Working through changes to a minibinder for the ribosomal protein eS4

The target is small ribosomal subunit protein eS4 from Hadesarchaea archaeon, and the binder is a 78-residue minibinder.

Target sequence: MARMGGSRHLKRHAAPRVLKLPRKEKVWTVKAMPGPHPLDRSIPLGILLRDYLQVGCSLKEVSKIIKEGKVFVDGRPIREPKFPVGLMDVLSLPATGQHFRILPNTLGRLFPHPIGAHEAGFKLCRVETKKVIRGGRVQLGLHDGRNLLASNDFRVREVVKISLPGQEVLERIPFRVGCLALIVGGKNVGKTGRIVEIKELKSIQPNTAVLETDGEKIETQIPYLFLIGEKEPLISLP

Starting binder sequence: DRAEAEQFIAFFKRGIRRYAGDDDFAAIFYAQLISLYEHLGDYRSALRIAEEAARRYDHPGLRRLLRRARRLLREAEQ

Co-folded model of the target and the binder:
């Protein structure tokens, strides 16, 4: 099996379908087919359950639980053990009443952090892309591969709070001084802080922001920031 | 924290051994271990592990990580 027998790329998973297109202020679609995931930015659901959470004694046992529809990601049953689970995803095990949000630790490793049932009903998603589509409407691409059909007043780097599984926009976190952010990459991954300065660089390097955390100031690249709240964090932190 | 890092290193090494027969799962644990060493600034260990993974598995994601590990070590030694 020199070339193919023991090696392959993780397969893409189908996104949930559009349930409803709200009228008035906000319209969004189900999670689109995700592109290839970097190996170090997601955890297959089976491994998450077996090795991280120690649900069941073997991957075979865990795969059976998954295929029976007893495991929920973002409020929907997922039946594929190789389904990639990534940043901000909500994992739910209704039979035991357990819920988790996938967050980075200070070693830059994604890990399932326990959360309460009331917190499992929503997810934070960062706006990554913005496209004009047919009819002059705007399609926003979210960090987890979801698309949101919206008015033109949303901006890249903003974060939205969406309901799960309903996928309705509940809140928007603007990218500005005074907001709270989680660092999701780079040297300072896993730290949180309040944005105190935004620096625009006149080069090919990404713009940076300065955060204040525990009396210390940390500068990091803006793509490494994930907004988590304005006055207070909207999610539990480890 | 050094103790926490060692615990994750051991955890990922156990995953590599446990799933050696499943290229996709083994590749995930290799990727986690390589990335952890890079986060710790131990680029020599990251490269050594990336080279091991690439010898054992023909996997595009592992090939990308090997290229990254080589680049990061070169940059660190300059």
């Amino acid at each position: 099996m020199a070339r193919m027998g023991g090696s392959r790329h993780l397969k893409r998973h189908a996104a949930p379908r559009v349930l409803k297109l709200p009228r008035k202020e906000k319209v969004w679609t189900v999670k689109a087919m995700p592109g290839p995931h970097p190996l170090d930015r997601s955890i297959p659901l089976g491994i998450l359950l077996r090795d991280y959470l120690q649900v069941g004694c073997s991957l075979k046992e865990v795969s059976k639980i998954i295929k029976e529809g007893k495991v929920f990601v973002d409020g929907r049953p997922i039946r594929e053990p190789k389904f990639p689970v990534g940043l901000m995803d909500v994992l739910s095990l209704p039979a035991t009443g357990q819920h988790f949000r996938i967050l980075p630790n200070t070693l830059g490793r994604l890990f399932p952090h326990p959360i309460g049932a009331h917190e499992a009903g929503f997810k934070l998603c960062r706006v990554e892309t913005k496209k004009v589509i047919r009819g002059g409407r705007v399609q926003l691409g979210l960090h987890d591969g979801r698309n949101l059909l919206a008015s033109n007043d949303f901006r890249v780097r903003e974060v939205v709070k969406i309901s799960l599984p309903g996928q309705e926009v509940l809140e928007r976190i603007p990218f500005r001084v005074g907001c709270l952010a989680l660092i999701v990459g780079g040297k300072n991954v896993g730290k949180t802080g309040r944005i105190v300065e935004i620096k625009e660089l006149k080069s090919i390097q990404p713009n940076t922001a300065v955060l204040e955390t525990d009396g210390e100031k940390i500068e990091t690249q803006i793509p490494y920031l994930f907004l988590i709240g304005e006055k207070e964090p909207l999610i539990s932190l480890p | 924290d050094r103790a926490e890092a060692e615990q994750f290193i051991a955890f990922f090494k156990r995953g590599i051994r446990r799933y050696a027969g499943d290229d996709d799962f083994a590749a995930i644990f290799y990727a986690q271990l390589i990335s952890l060493y890079e986060h710790l600034g131990d680029y020599r260990s990251a490269l050594r592990i990336a080279e091991e993974a690439a010898r054992r598995y023909d996997h595009p994601g592992l090939r990308r990580l090997l290229r990254r590990a080589r680049r990061l070590l070169r940059e660190a030694e300059q």

Structures and outcomes alike are computed, not measured: the effect of each change is inferred from how confidently a structure prediction model places binder against target.

Q: The template is the best design so far by prediction, which at first is the starting binder. I wonder if you could help me understand the effect of I28F, in the binder's second helix, on how well the binder is predicted to recognise the target.

A: Predicted recognition suffers badly, so the template keeps I28. There, I28 rests against the target's L39 and P44. With F28 the model finds no binding arrangement it trusts, so the new contacts can't be read. Phenylalanine is larger than isoleucine, and this template may not have room for it.

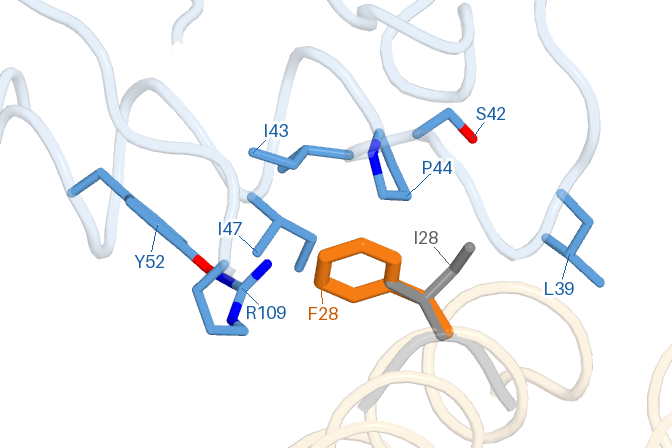
Close-up of I28F near the target's L39, P44, I47 and Y52, with the old side chain gray, the new one orange and the target's residues blue. The close-ups each come from a single predicted structure, whose polar contacts are dashed; some don't hold up in repeat predictions, and the text doesn't count them.

Q: The second round turns to another position in helix 2. Which better describes the S35Y variant: a predicted stronger binder than the template, or a weaker one?

A: A much weaker one, by prediction, and S35 stays. In the template this small serine hydrogen-bonds to the target's D40. Tyrosine also has a hydroxyl, but it sits on a far bulkier side chain, and crowding is a plausible reason for the loss. The predicted pose is too uncertain to show where Y35 would go.

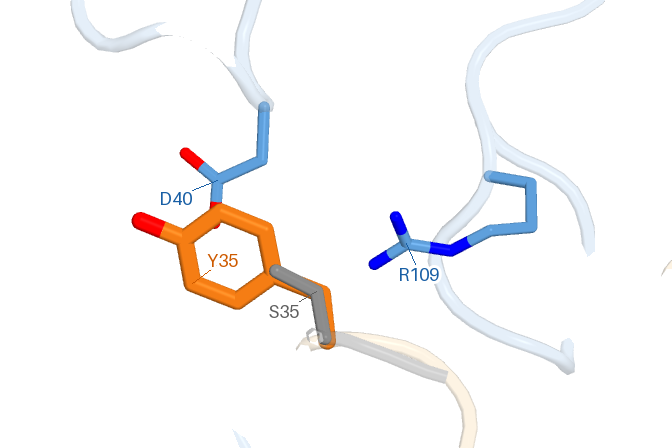
Close-up of S35Y beside the target's D40 and R109, with the variant laid onto the earlier design's pose.

Q: This round makes two replacements at once, L36V in helix 2 and R68Y in helix 4. We would like to know, if possible, whether the double variant should be considered a predicted downgrade from the template.

A: Yes, a large predicted downgrade, and neither replacement is kept. L36 packs against the target's L107, and valine offers less greasy surface. R68 forms a salt bridge with the target's D40, and tyrosine has no positive charge to replace it. Either loss could hurt, but the round can't say which one matters, and the variant has no reliable pose.

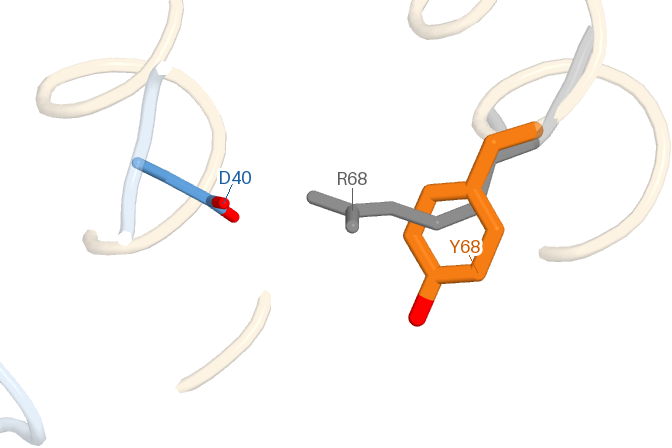
Close-up of R68Y beside the target's D40, with the variant laid onto the earlier design's pose.

Q: Does the F25Y variant, changed near the start of helix 2, enhance the predicted binding of the binder to the target?

A: Yes, it is predicted to enhance binding, and Y25 joins the template. Both F25 and Y25 pack against the same target residues: P44, I47, L59 and K82. The replacement keeps the aromatic ring and adds a hydroxyl, while the whole binder shifts somewhat in its pose. The listed contacts don't explain the gain.

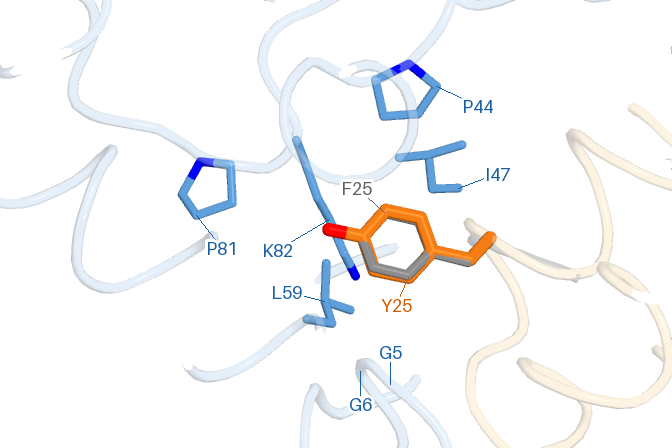
Close-up of F25Y near the target's P44, I47, L59 and K82, with the old binder laid onto the new pose.

Q: H39 lies towards the far end of helix 2. With H39F, does the binder still hold onto the target as well as before, by prediction?

A: No, it is predicted to hold on less well, so H39 stays. The histidine side chain hydrogen-bonds to the backbone of the target's T106 and packs on L107. F39 keeps L107 and reaches K187 and V189, but it gives up that hydrogen bond. The pose also shifts: S35 gains a hydrogen bond to R109, while F29 loses its packing on D51 and L36 its packing on L107. Those losses may outweigh the gains.

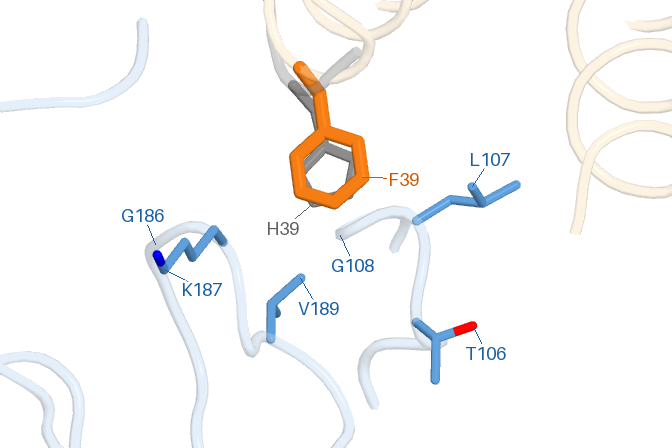
Close-up of H39F near the target's T106, L107, K187 and V189.

Q: Two replacements come together here, D23N and L36F, both in helix 2. I wonder if you could help me understand their combined effect on how well the binder is predicted to recognise the target.

A: Predicted recognition suffers greatly, and the template is unchanged. D23 has no steady contact with the target, though asparagine does remove its negative charge. L36 packs on the target's L107, and phenylalanine is bulkier there. A poor fit at 36 is one possible reason, but the pair is never separated and the model offers no dependable pose.

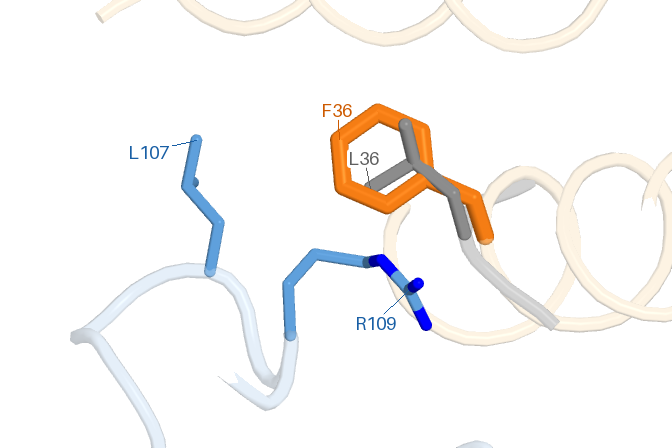
Close-up of L36F near the target's L107 and R109.

Q: F12 sits in the binder's first helix. Which better describes the F12H variant: a predicted stronger binder than the template, or a weaker one?

A: A far weaker one, by prediction, and F12 stays. The phenylalanine packs against the target's R109, whereas H12 only grazes R109 and Y52. Histidine is still aromatic, but it is smaller and more polar, which probably makes it a poorer packing partner here.

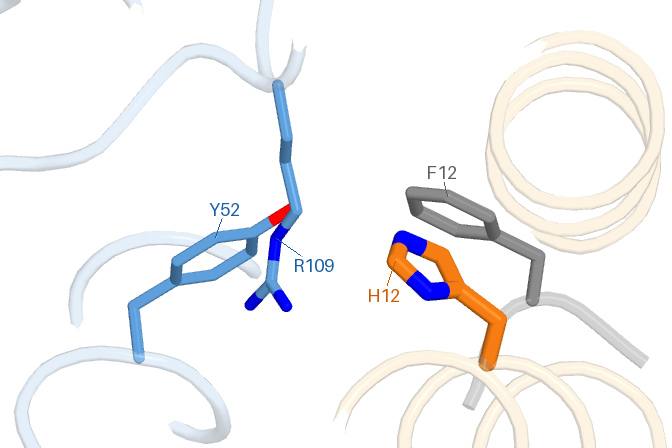
Close-up of F12H near the target's Y52 and R109.

Q: The next round pairs D23E with Q32E, both in helix 2. We would like to know, if possible, whether this variant should be considered a predicted downgrade from the template.

A: No, a predicted upgrade, and both replacements enter the template. Q32 has a hydrogen bond to the target's R109, and E32 has a salt bridge with it instead. Opposite charges suit each other, which may help. Position 23 keeps its negative charge and touches nothing steadily before or after. The pose shifts as well, and the two replacements are not tested apart.

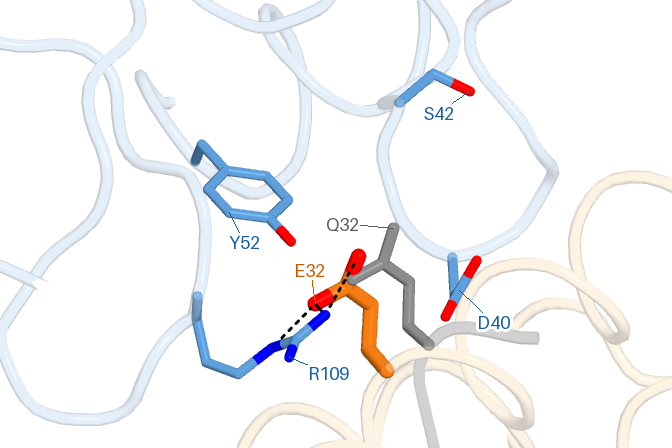
Close-up of Q32E near the target's D40, S42, Y52 and R109.

Q: Does the F29V and H39R variant, with both replacements in helix 2, enhance the predicted binding of the binder to the target?

A: No, it sharply reduces predicted binding, and both original residues remain. F29 packs on the target's I47 and D51, and valine is much smaller. H39 hydrogen-bonds to the backbone of T106 and packs on L107 and K187. Arginine there would put a positive charge near the positive K187, a likely drawback. No trustworthy pose emerges, and the blame can't be divided.

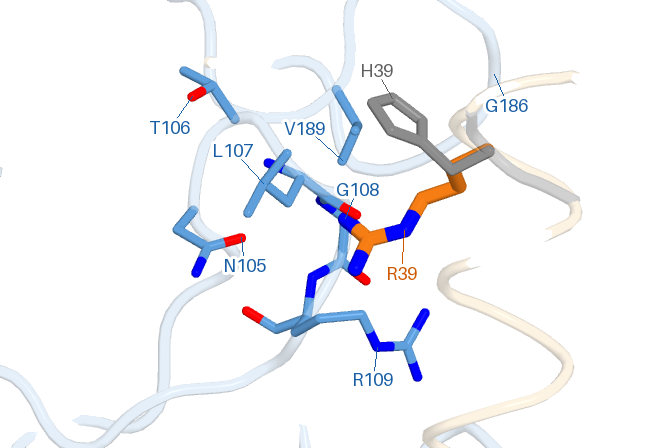
Close-up of H39R near the target's T106, L107, R109 and V189, with the variant laid onto the earlier design's pose.

Q: Helix 1 comes up once more, with F12L. Does this variant still hold onto the target as well as before, by prediction?

A: No, it is predicted to hold on much less well, and F12 stays. Where F12 packs on the target's R109, L12 packs on F111 in a different overall pose. Leucine is greasy but not aromatic, so it may lack the ring surface that suits the arginine. Taken with F12H, this suggests that neither greasiness nor an aromatic ring is enough alone.

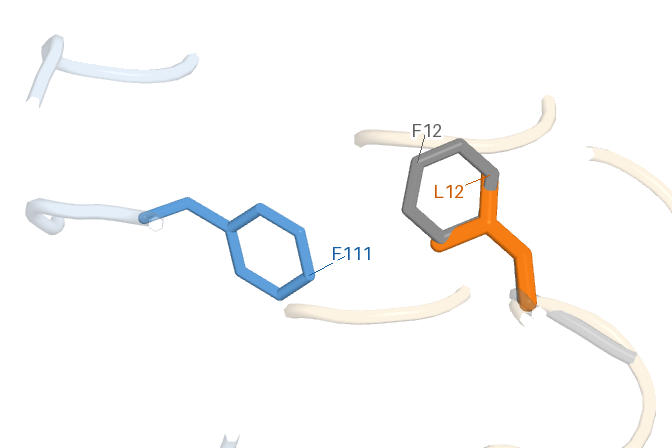
Close-up of F12L near the target's F111, with the old binder laid onto the new pose.

Q: This round combines F11Y in helix 1 with G61S in helix 4. I wonder if you could help me understand the effect on how well the binder is predicted to recognise the target.

A: Predicted recognition suffers severely, and neither replacement is kept. F11 packs on the target's D51 and Y52, and tyrosine adds a polar hydroxyl that may not fit there. G61 merely brushes L39. That makes position 11 the likelier culprit, but the round doesn't isolate it, and no reliable pose is available to check.

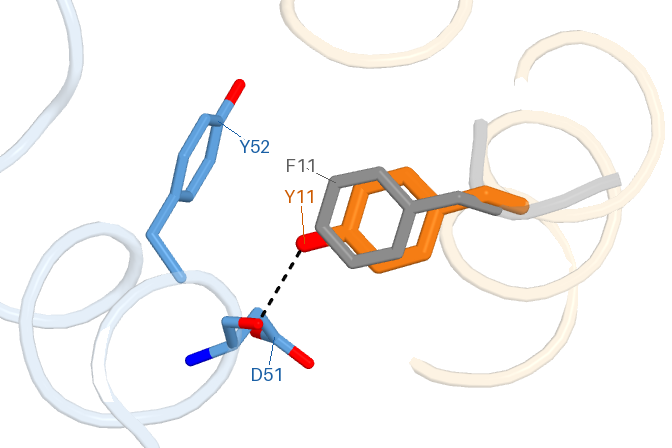
Close-up of F11Y near the target's D51 and Y52.

Q: S35L and H39F are made together in helix 2. Which better describes the resulting variant: a predicted stronger binder than the template, or a weaker one?

A: A stronger one, by prediction, and both replacements join the template. S35 only skims the target's D40 and R109, while L35 packs on P36, R41 and R109. F39 gives up the hydrogen bond to the backbone of T106 but packs on T106, L107, K187 and V189. The broader greasy contact may compensate. H39F alone was predicted to be worse on an earlier template, so its partner or the changed background may matter.

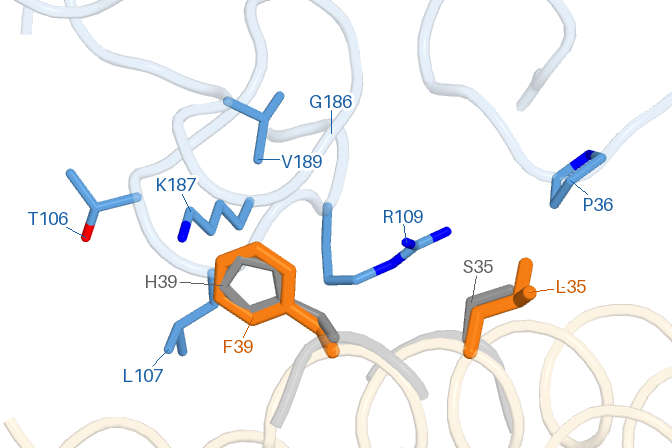
Close-up of H39F and S35L near the target's P36, T106, L107, R109, K187 and V189.

Q: We would like to know, if possible, whether the A31S variant, changed in helix 2, should be considered a predicted downgrade from the template.

A: No, essentially a lateral move by prediction, and A31 stays. Alanine barely meets the target's R41, whereas S31 hydrogen-bonds to it. One added polar contact seems to bring little overall, perhaps because water can satisfy the same groups when the chains are apart.

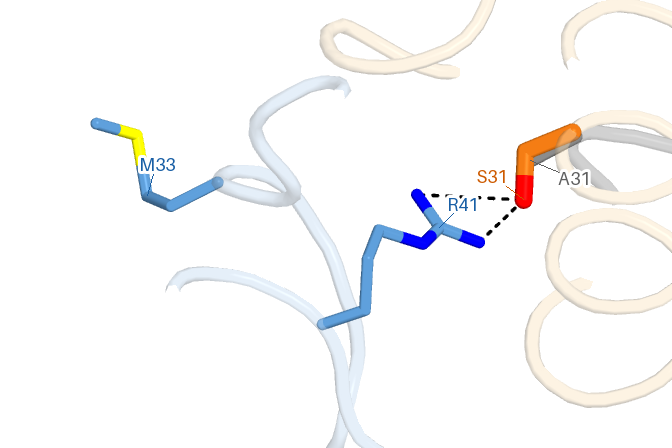
Close-up of A31S near the target's M33 and R41.

Q: Does the variant carrying A20R, in a loop, and G61S, in helix 4, enhance the predicted binding of the binder to the target?

A: No, predicted binding is essentially unaltered, and the template stays as it is. Position 20 has no steady target contact as alanine or as arginine. G61 brushes the target's A32 and M33, and S61 brushes only M33. With so little contact at either site, a small effect is unsurprising.

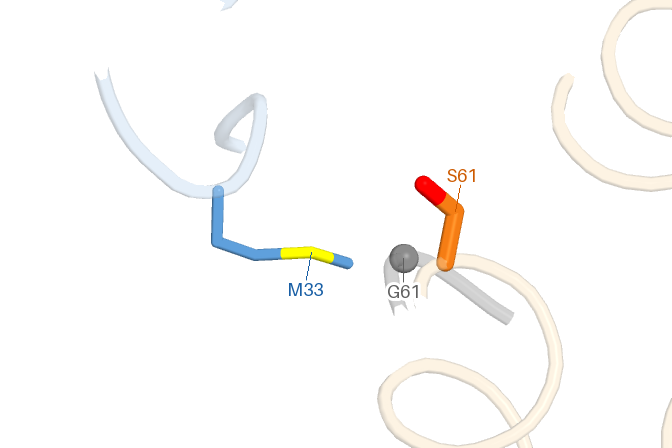
Close-up of G61S near the target's M33.

Q: I28F returns, now on a template that carries Y25, E23, E32, L35 and F39. Does the variant still hold onto the target as well as before, by prediction?

A: Yes, and even better, by prediction, so F28 joins the template. I28 packs on the target's P44 alone, while F28 packs on I43, P44, I47 and Y52. Nearby, the binder's D24 also gains packing on K82. The larger ring probably fills this greasy patch better. The same replacement failed on the starting binder, so the benefit appears to depend on the surrounding design.

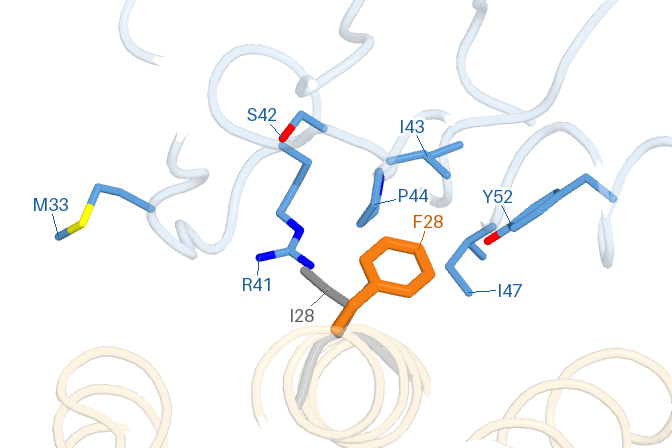
Close-up of I28F near the target's I43, P44, I47 and Y52.

The best design overall is this last one, with D23E, F25Y, I28F, Q32E, S35L and H39F, and it is predicted to be far better than the starting binder.

Final binder sequence: DRAEAEQFIAFFKRGIRRYAGDEDYAAFFYAELILLYEFLGDYRSALRIAEEAARRYDHPGLRRLLRRARRLLREAEQ

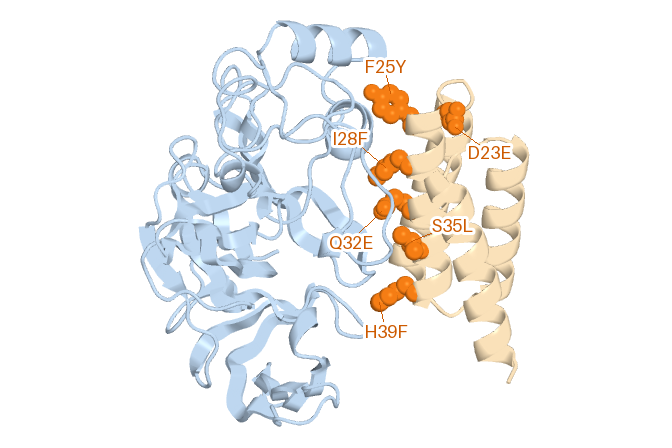
The whole final complex, with the target pale blue, the binder pale orange and the side chains that differ from the start shown as orange spheres.

What does this target want from a binder? The predictions favor a mostly aromatic and greasy face with charges placed to match. The clearest single lesson is position 12, where phenylalanine against R109 outranks both histidine and leucine. Position 25 favors tyrosine over phenylalanine, and position 28 favors phenylalanine over isoleucine, but only in the later background.

Other lessons carry more doubt because replacements came together. Glutamate at 32 can pair with R109, and leucine at 35 with phenylalanine at 39 covers the surface from P36 to V189. Phenylalanine at 11 and 29 and leucine at 36 look worth keeping, since every variant that changes them is predicted to be far worse, though always with a second replacement present.

The predictions advise against tyrosine at 35 and, less certainly, arginine at 39 near K187. Positions 20, 31 and 61 offer little to gain from the replacements tried.